Client: The target is a bacterial cytotoxin: MHSLHPDLKQLIKSAIRAIAADPECGGPLQRALDGLRKYRVRRFRIVYAVHQKTRVIRLMAVGHRRSVYEELTEQIRRKPRG

My starting design is an antibody Fv: VH: EVQLVQSGAEVKKPGESLRISCKGSGYFSPDDYDEWVRQMPGKGLEWMGDIQLQSSLINYSPSFQGHVTISADKSISTAYLQWSSLKASDTAMYYCARDSDNDDGPMDYWGQGTLVTVSS VL: DIVMTQTPLSLPVTPGEPASISCKSSQSLLEPSYGYNELTWYLQKPGQSPQLLIYWASERASGVPDRFSGSGSGTDFTLKISRVEAEDVGVYYCQNDFLLPLTFGQGTKLEIK

The two are predicted to dock like this:
């Protein structure tokens, strides 16, 4: 089981609260992840979607910068049954 | 050409206030971190803290918490480092650096430094 | 705080010869969920700002010559220069990039002897 260091979890939880309070605080993503937003926490990224009218956020991924975009892109491009 | 340009050298007296700046020019992402690093004369590098420009979330090193204020104005791509009351021990070179969201790694851009001299 | 300890602090070298700098951390810099070593190397040439050399322990930054290499894992890291050139003089710093506060080693001053 993979687990983040407690101090890093604390930073990520604080970032999620900041995103909930202001969903536009992250930056837009492009290409395969168009329509999603990202928020940086040191070497980690929170990738999320914003429902425009309700301003509810949906967390799509939390992962290391080195791999999170590629992993999420692969998840999105993988069609379950088309 | 991505550049970080810092404000000019400062000569101050103890007890005075000061704000120095770090402006990003060229391509710039609001979700970059602007990092502040101190280098005392003849000494090594010390991380002071950072700010993410878009959100204005700040992390301070415990050694600098309460001693400096980090802030930013994202509309002009500028970060600030501020003292309310300078001490002689604040004499140092102050660098800003940017942790960009590209593949060139952390603190991949550095400003030229701002020399702050505090003497009576 | 993670303490970063560099050895040696002063490194006189003959041009064309190899150089090696050790960096040890007081805690592991290996991120347990993803397996990356969050260790960064910088060079500060005389009179200049620091510049990024190596990140994730072993990845060269853009424009860094391949004579520079980084290795190590966990708490023990090494920067090597296979053939030192005059332009390589300066102070080398390792940095904890894993946990806040970010922390630097004391620096290793590389000089031509």
């Amino acid at each position: 089981m993979h687990s983040l260091h407690p101090d890093l979890k604390q930073l990520i939880k604080s970032a999620i609260r900041a995103i909930a309070a202001d969903p536009e605080c992250g930056g837009p993503l492009q290409r395969a992840l168009d329509g999603l937003r990202k928020y940086r926490v040191r070497r980690f990224r929170i990738v999320y979607a914003v429902h425009q009218k309700t301003r509810v956020i949906r967390l799509m991924a939390v992962g290391h910068r080195r791999s999170v975009y590629e992993e999420l892109t692969e998840q999105i491009r993988r069609k379950p049954r088309g | 050409e991505v550049q970080l340009v810092q404000s000019g050298a400062e000569v101050k007296k103890p007890g005075e206030s000061l704000r120095i700046s770090c402006k990003g020019s060229g391509y710039f992402s609001p979700d970059d971190y602007d990092e502040w690093v101190r280098q005392m004369p003849g000494k090594g590098l010390e991380w002071m803290g950072d700010i993410q420009l878009q959100s204005s979330l700040i992390n301070y090193s415990p050694s600098f918490q309460g001693h400096v204020t980090i802030s930013a104005d994202k509309s002009i791509s500028t970060a600030y480092l501020q003292w309310s009351s300078l001490k002689a021990s604040d004499t140092a070179m102050y660098y800003c650096a940017r942790d960009s969201d590209n593949d060139d790694g952390p603190m991949d851009y550095w400003g030229q430094g701002t020399l702050v001299t505090v003497s009576s | 705080d993670i303490v970063m300890t560099q050895t040696p602090l002063s490194l006189p070298v003959t041009p064309g010869e190899p150089a090696s700098i050790s960096c040890k951390s007081s805690q592991s810099l290996l991120e347990p969920s993803y397996g990356y070593n969050e260790l960064t190397w910088y060079l500060q040439k005389p009179g200049q700002s620091p510049q990024l050399l190596i990140y994730w322990a072993s990845e060269r930054a853009s424009g860094v010559p391949d004579r520079f290499s980084g290795s190590g894992s966990g708490t023990d890291f090494t920067l090597k220069i296979s053939r030192v050139e005059a332009e390589d003089v300066g102070v080398y710093y390792c940095q904890n990039d894993f946990l806040l506060p970010l922390t630097f080693g004391q620096g290793t001053k590389l000089e031509i002897k």

How does it sit?

Consultant: Nothing here is measured; the structures and all effects on binding are computed predictions. Numbering runs sequentially along each chain, and binder residues are marked heavy or light.

The site is rich in positive charge. Heavy D31, E35, D50, D99 and D101 form salt bridges across target K38, R40, R42, R43 and R45, while heavy Q52 and S55 hydrogen-bond to target Y39. Light Y34, Y36 and W56 gather around target H64.

Client: What does the first step, heavy Q to N at position 54, do?

Consultant: Predicted binding is about the same, so the start remains the current lead. Glutamine rests against target C25, while the shorter asparagine hydrogen-bonds to its backbone, apparently an even trade.

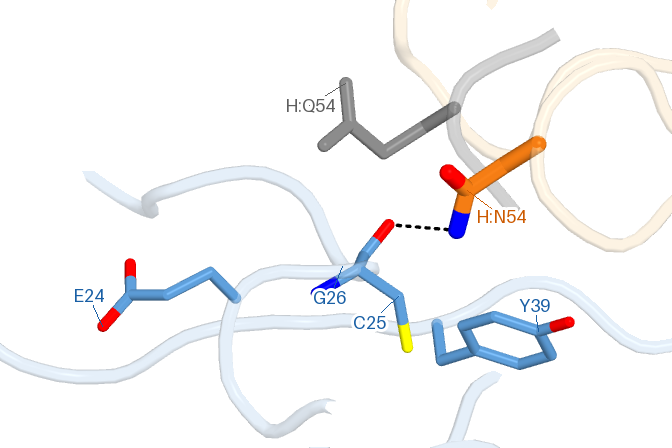
Heavy Q to N at position 54 near target C25 and Y39, with the old side chain gray, the new one orange and target residues blue. Only one of the repeated predictions is pictured each time, with dashes for its possible hydrogen bonds; the description keeps to bonds found in a majority of the models.

Client: And light D to S at position 97?

Consultant: It makes little predicted difference and is not kept. The salt bridge to target R43 disappears, as do hydrogen bonds elsewhere to target V62 and R65. Heavy D99 also pairs with that arginine, which may make light D97 dispensable.

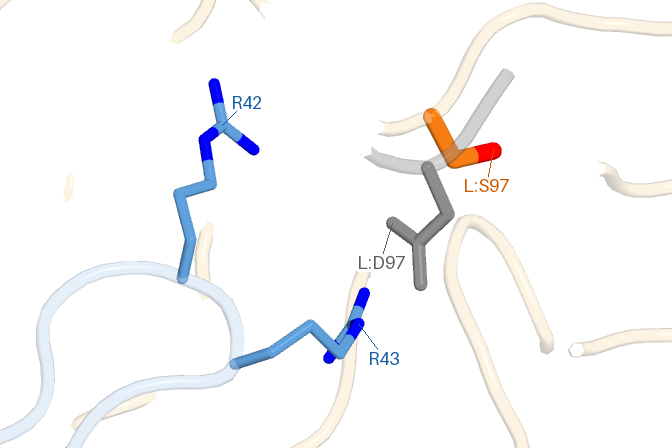
Light D to S at position 97, with target R42 and R43.

Client: What about heavy S to Y at position 55, light Y to T at position 36 and light F to W at position 98?

Consultant: Together they are predicted to impair binding and are dropped. The original residues touch target Y39, H64, R66 and H5. The variant has no reliable placement, so crowding by the larger rings is only a guess.

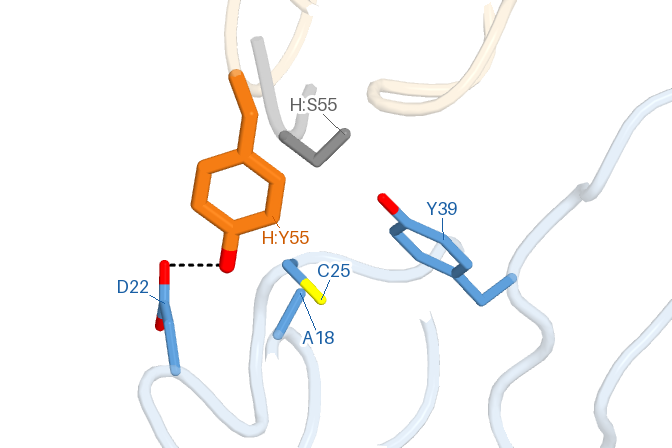
Heavy S to Y at position 55, with target A18, D22, C25 and Y39.

Client: Suppose we combine heavy Q to E at position 52, light Y to I at position 34 and light Y to E at position 36?

Consultant: Impaired binding is predicted, so the current lead stays. These replacements alter a hydrogen-bond partner of target Y39 and remove two rings from target H64. With the new pose uncertain, none can be singled out.

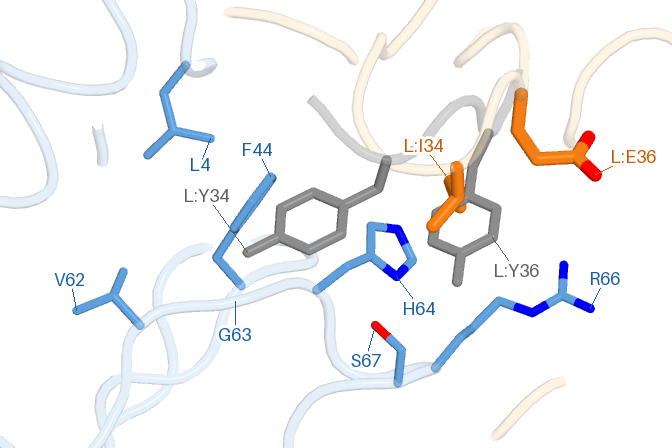
Light Y to I at position 34 and Y to E at position 36, with target F44, H64 and R66.

Client: How does light Y to H at position 34 fare?

Consultant: Binding is expected to hold level, and it is not adopted. The smaller ring still lies against target G63 and H64 but loses target F44 and the hydrogen bond to the target V62 backbone, suggesting those contacts are expendable.

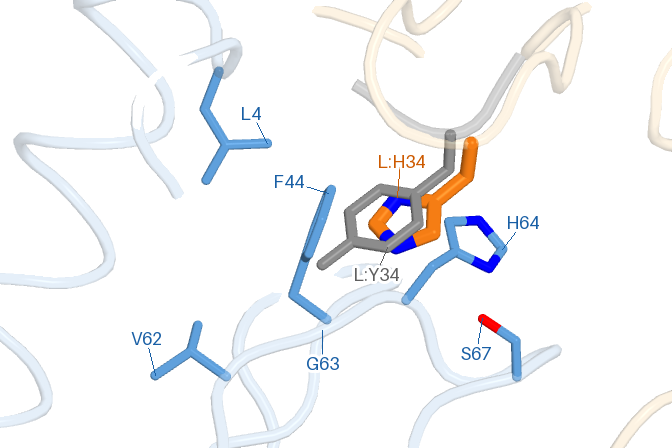
Light Y to H at position 34, with target F44, V62, G63 and H64.

Client: And light D to G at position 97?

Consultant: The prediction hardly moves, so aspartate stays. Glycine gives up the salt bridge to target R43, while heavy D101 gains one to target R65. As with serine, the charge here seems optional.

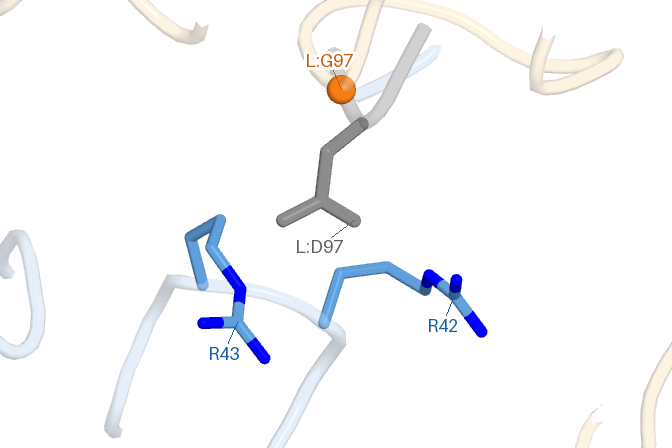
Light D to G at position 97, with target R42 and R43.

Client: What of heavy Q to V at position 52?

Consultant: It is predicted neither to improve nor to impair binding, and is set aside. Valine's nonpolar side chain cannot keep the hydrogen bond to target Y39. Light L99 newly reaches target L8, possibly compensating.

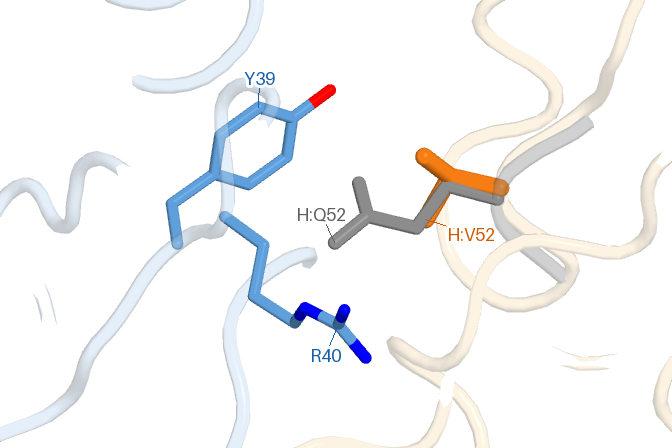
Heavy Q to V at position 52, with target Y39 and R40.

Client: And light Y to S at position 34?

Consultant: This is predicted to improve binding and becomes the current lead. Of tyrosine's contacts with target F44, V62, G63 and H64, serine keeps only the last, while light L99 gains target L8. A small polar residue may let the loop settle better than either ring does, though the contacts, several lost elsewhere too, do not explain the gain.

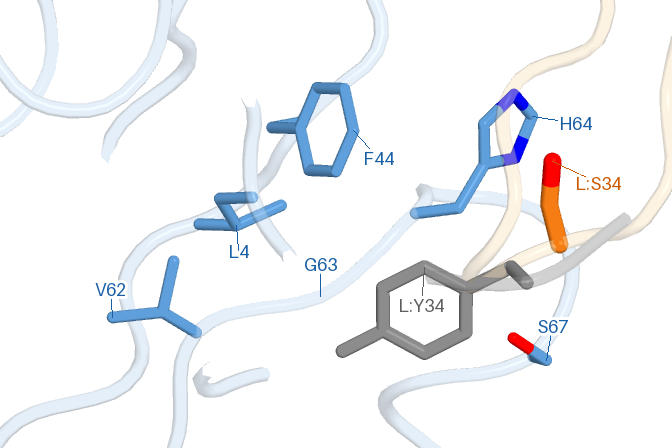
Light Y to S at position 34, with target F44, V62, G63 and H64.

Client: What happens with light E to Y at position 38?

Consultant: Modelled binding is essentially unchanged, and the current lead stands. Tyrosine preserves the hydrogen bond to target H64 and adds packing against it and target R43, without evident benefit.

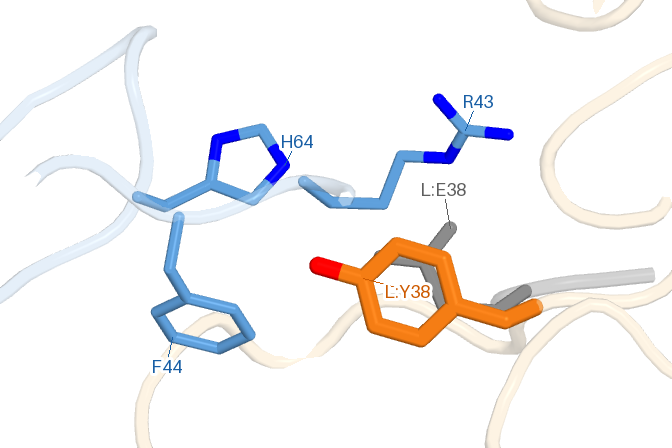
Light E to Y at position 38, with target R43, F44 and H64.

Client: How about heavy D to I at position 103, heavy G to N at position 105 and light Y to D at position 36?

Consultant: That step is predicted to impair binding greatly and is discarded. In the current lead, neither heavy residue holds a steady target contact, while light Y36 lies against target H64 and R66. No dependable pose emerges. Losing a flexible glycine might distort the heavy loop, but the causes cannot be separated.

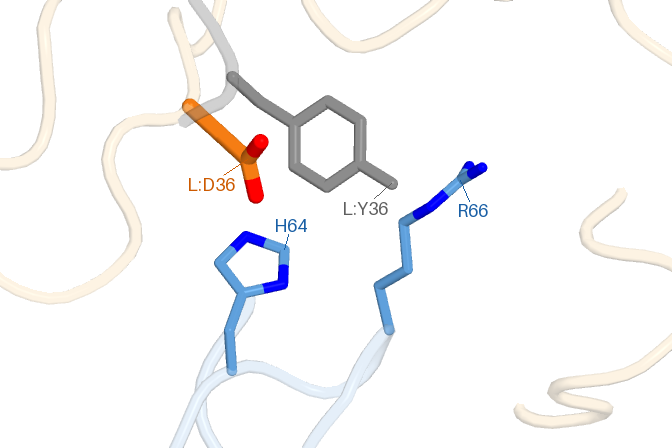
Light Y to D at position 36, with target H64 and R66.

Client: And heavy Q to N at position 54, light E to Y at position 38 and light D to T at position 97?

Consultant: Improved binding is predicted, and all three enter the current lead. Heavy N54 hydrogen-bonds to the target C25 backbone. Light Y38 lies against target R43 and keeps the hydrogen bond to target H64, while light T97 surrenders salt bridges to target R42 and R43. The first two are neutral alone and threonine is untested alone, so the credit belongs to the set.

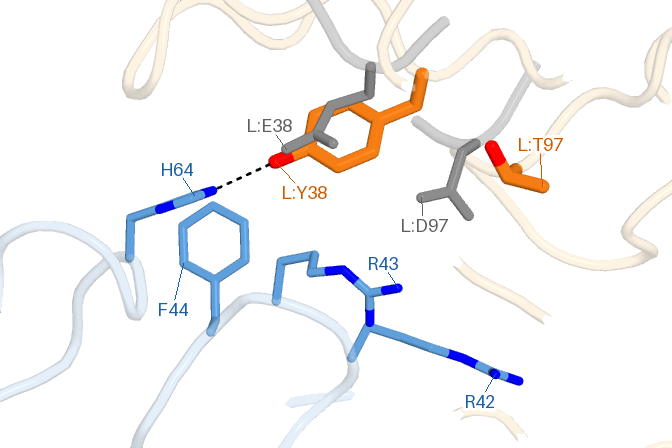
Light E to Y at position 38 and D to T at position 97, with target R42, R43 and H64.

Client: What does heavy N to E at position 59 do?

Consultant: It is predicted to impair binding severely, so asparagine stays. Asparagine only grazes target L11 and R42, whereas glutamate forms a salt bridge with that arginine. Elsewhere, heavy D101 changes partners and loses target K38. Heavy E35 and D50 already serve target R42, so another acid may unsettle the network.

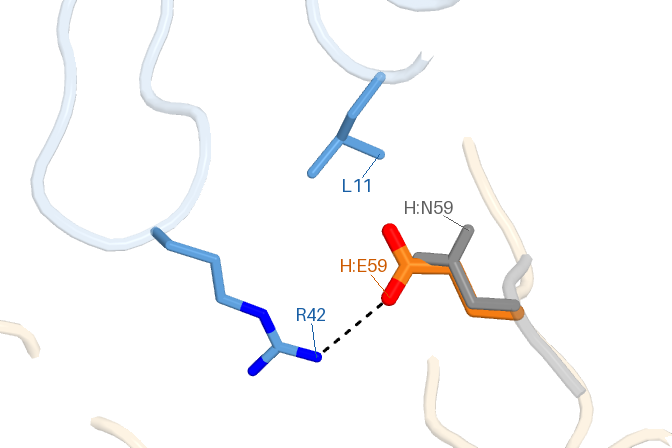
Heavy N to E at position 59, with target L11 and R42.

Client: What about heavy D to T at position 99, light Y to S at position 36 and light L to A at position 99?

Consultant: Predicted binding is sharply impaired, and none is kept. The step removes an acid bridging target R40, R42 and R43, a ring contacting target H64 and R66, and a leucine against target H5. The lost charge is a plausible cause, but the variant cannot be placed with confidence.

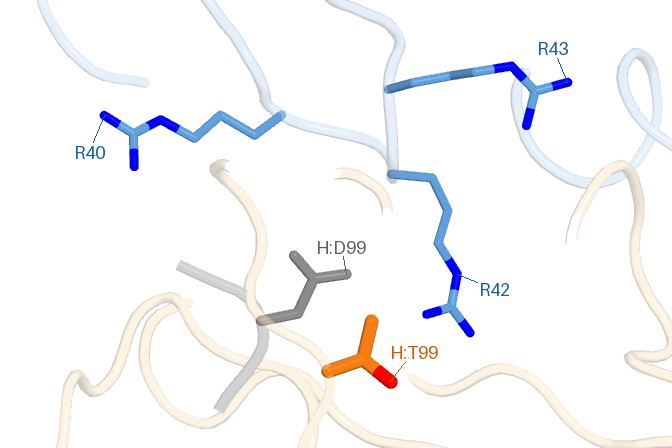
Heavy D to T at position 99, with target R40, R42 and R43.

Client: And light Y to D at position 36 by itself?

Consultant: The replacement is predicted to improve binding and joins the current lead. Tyrosine's packing with target H64 and hydrogen bond to target R66 give way to a salt bridge with that arginine. Charge pairing seems to outweigh both the ring and the contacts heavy D104 loses. The earlier setback involving this aspartate probably reflects its companion replacements or the different background.

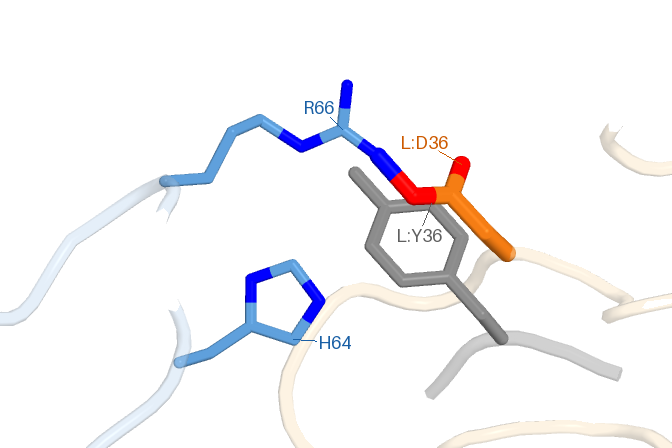
Light Y to D at position 36, with target H64 and R66.

Client: How about heavy D to G at position 50, S to R at position 55 and D to K at position 99?

Consultant: They are expected to impair binding greatly and are rejected. The original residues form salt bridges with target R40 and R42 and a hydrogen bond with target Y39. No trustworthy pose results, but removing two acids and adding two bases likely repels this positive surface.

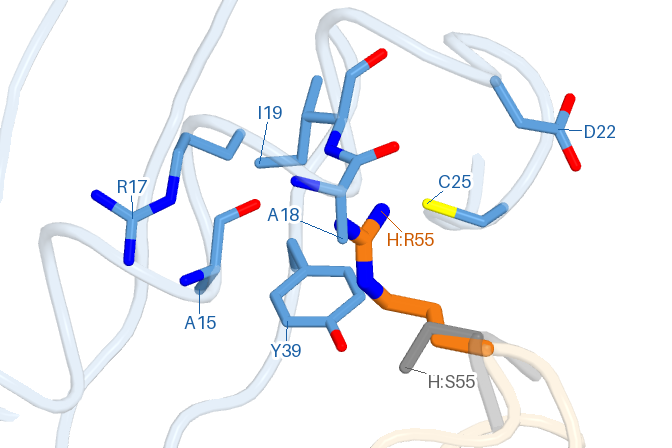
Heavy S to R at position 55, laid onto the earlier design's pose, with target R17, A18, D22 and Y39.

Client: Which design is best overall?

Consultant: The one with heavy N54 and light S34, D36, Y38 and T97. It is predicted to bind far better than the start, with moderate confidence in its interface.

Its sequence is: VH: EVQLVQSGAEVKKPGESLRISCKGSGYFSPDDYDEWVRQMPGKGLEWMGDIQLNSSLINYSPSFQGHVTISADKSISTAYLQWSSLKASDTAMYYCARDSDNDDGPMDYWGQGTLVTVSS VL: DIVMTQTPLSLPVTPGEPASISCKSSQSLLEPSSGDNYLTWYLQKPGQSPQLLIYWASERASGVPDRFSGSGSGTDFTLKISRVEAEDVGVYYCQNTFLLPLTFGQGTKLEIK

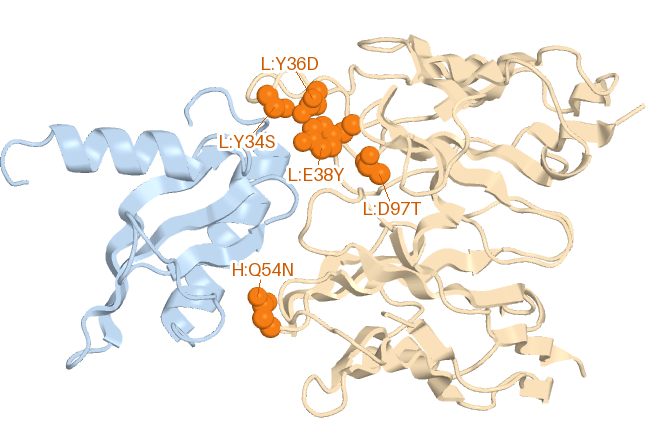
The whole final complex, target pale blue and binder pale orange, with side chains that differ from the start as orange spheres.

Client: What does this target want from a binder?

Consultant: The predictions favor well-placed acids: heavy D31, E35, D50, D99 and D101 facing target K38, R40, R42 and R45, and light D36 facing target R66. They also favor small, polar light S34 beside target H64 and, as a set, heavy N54 with light Y38 and T97. Polar heavy Q52 and S55 meet target Y39, while light L99 and L100 supply hydrophobic contact with target L8 and L11.

They argue against an extra acid at heavy position 59 and, less certainly because the evidence comes from combinations, against stripping the central acids, enlarging heavy S55 or replacing heavy G105.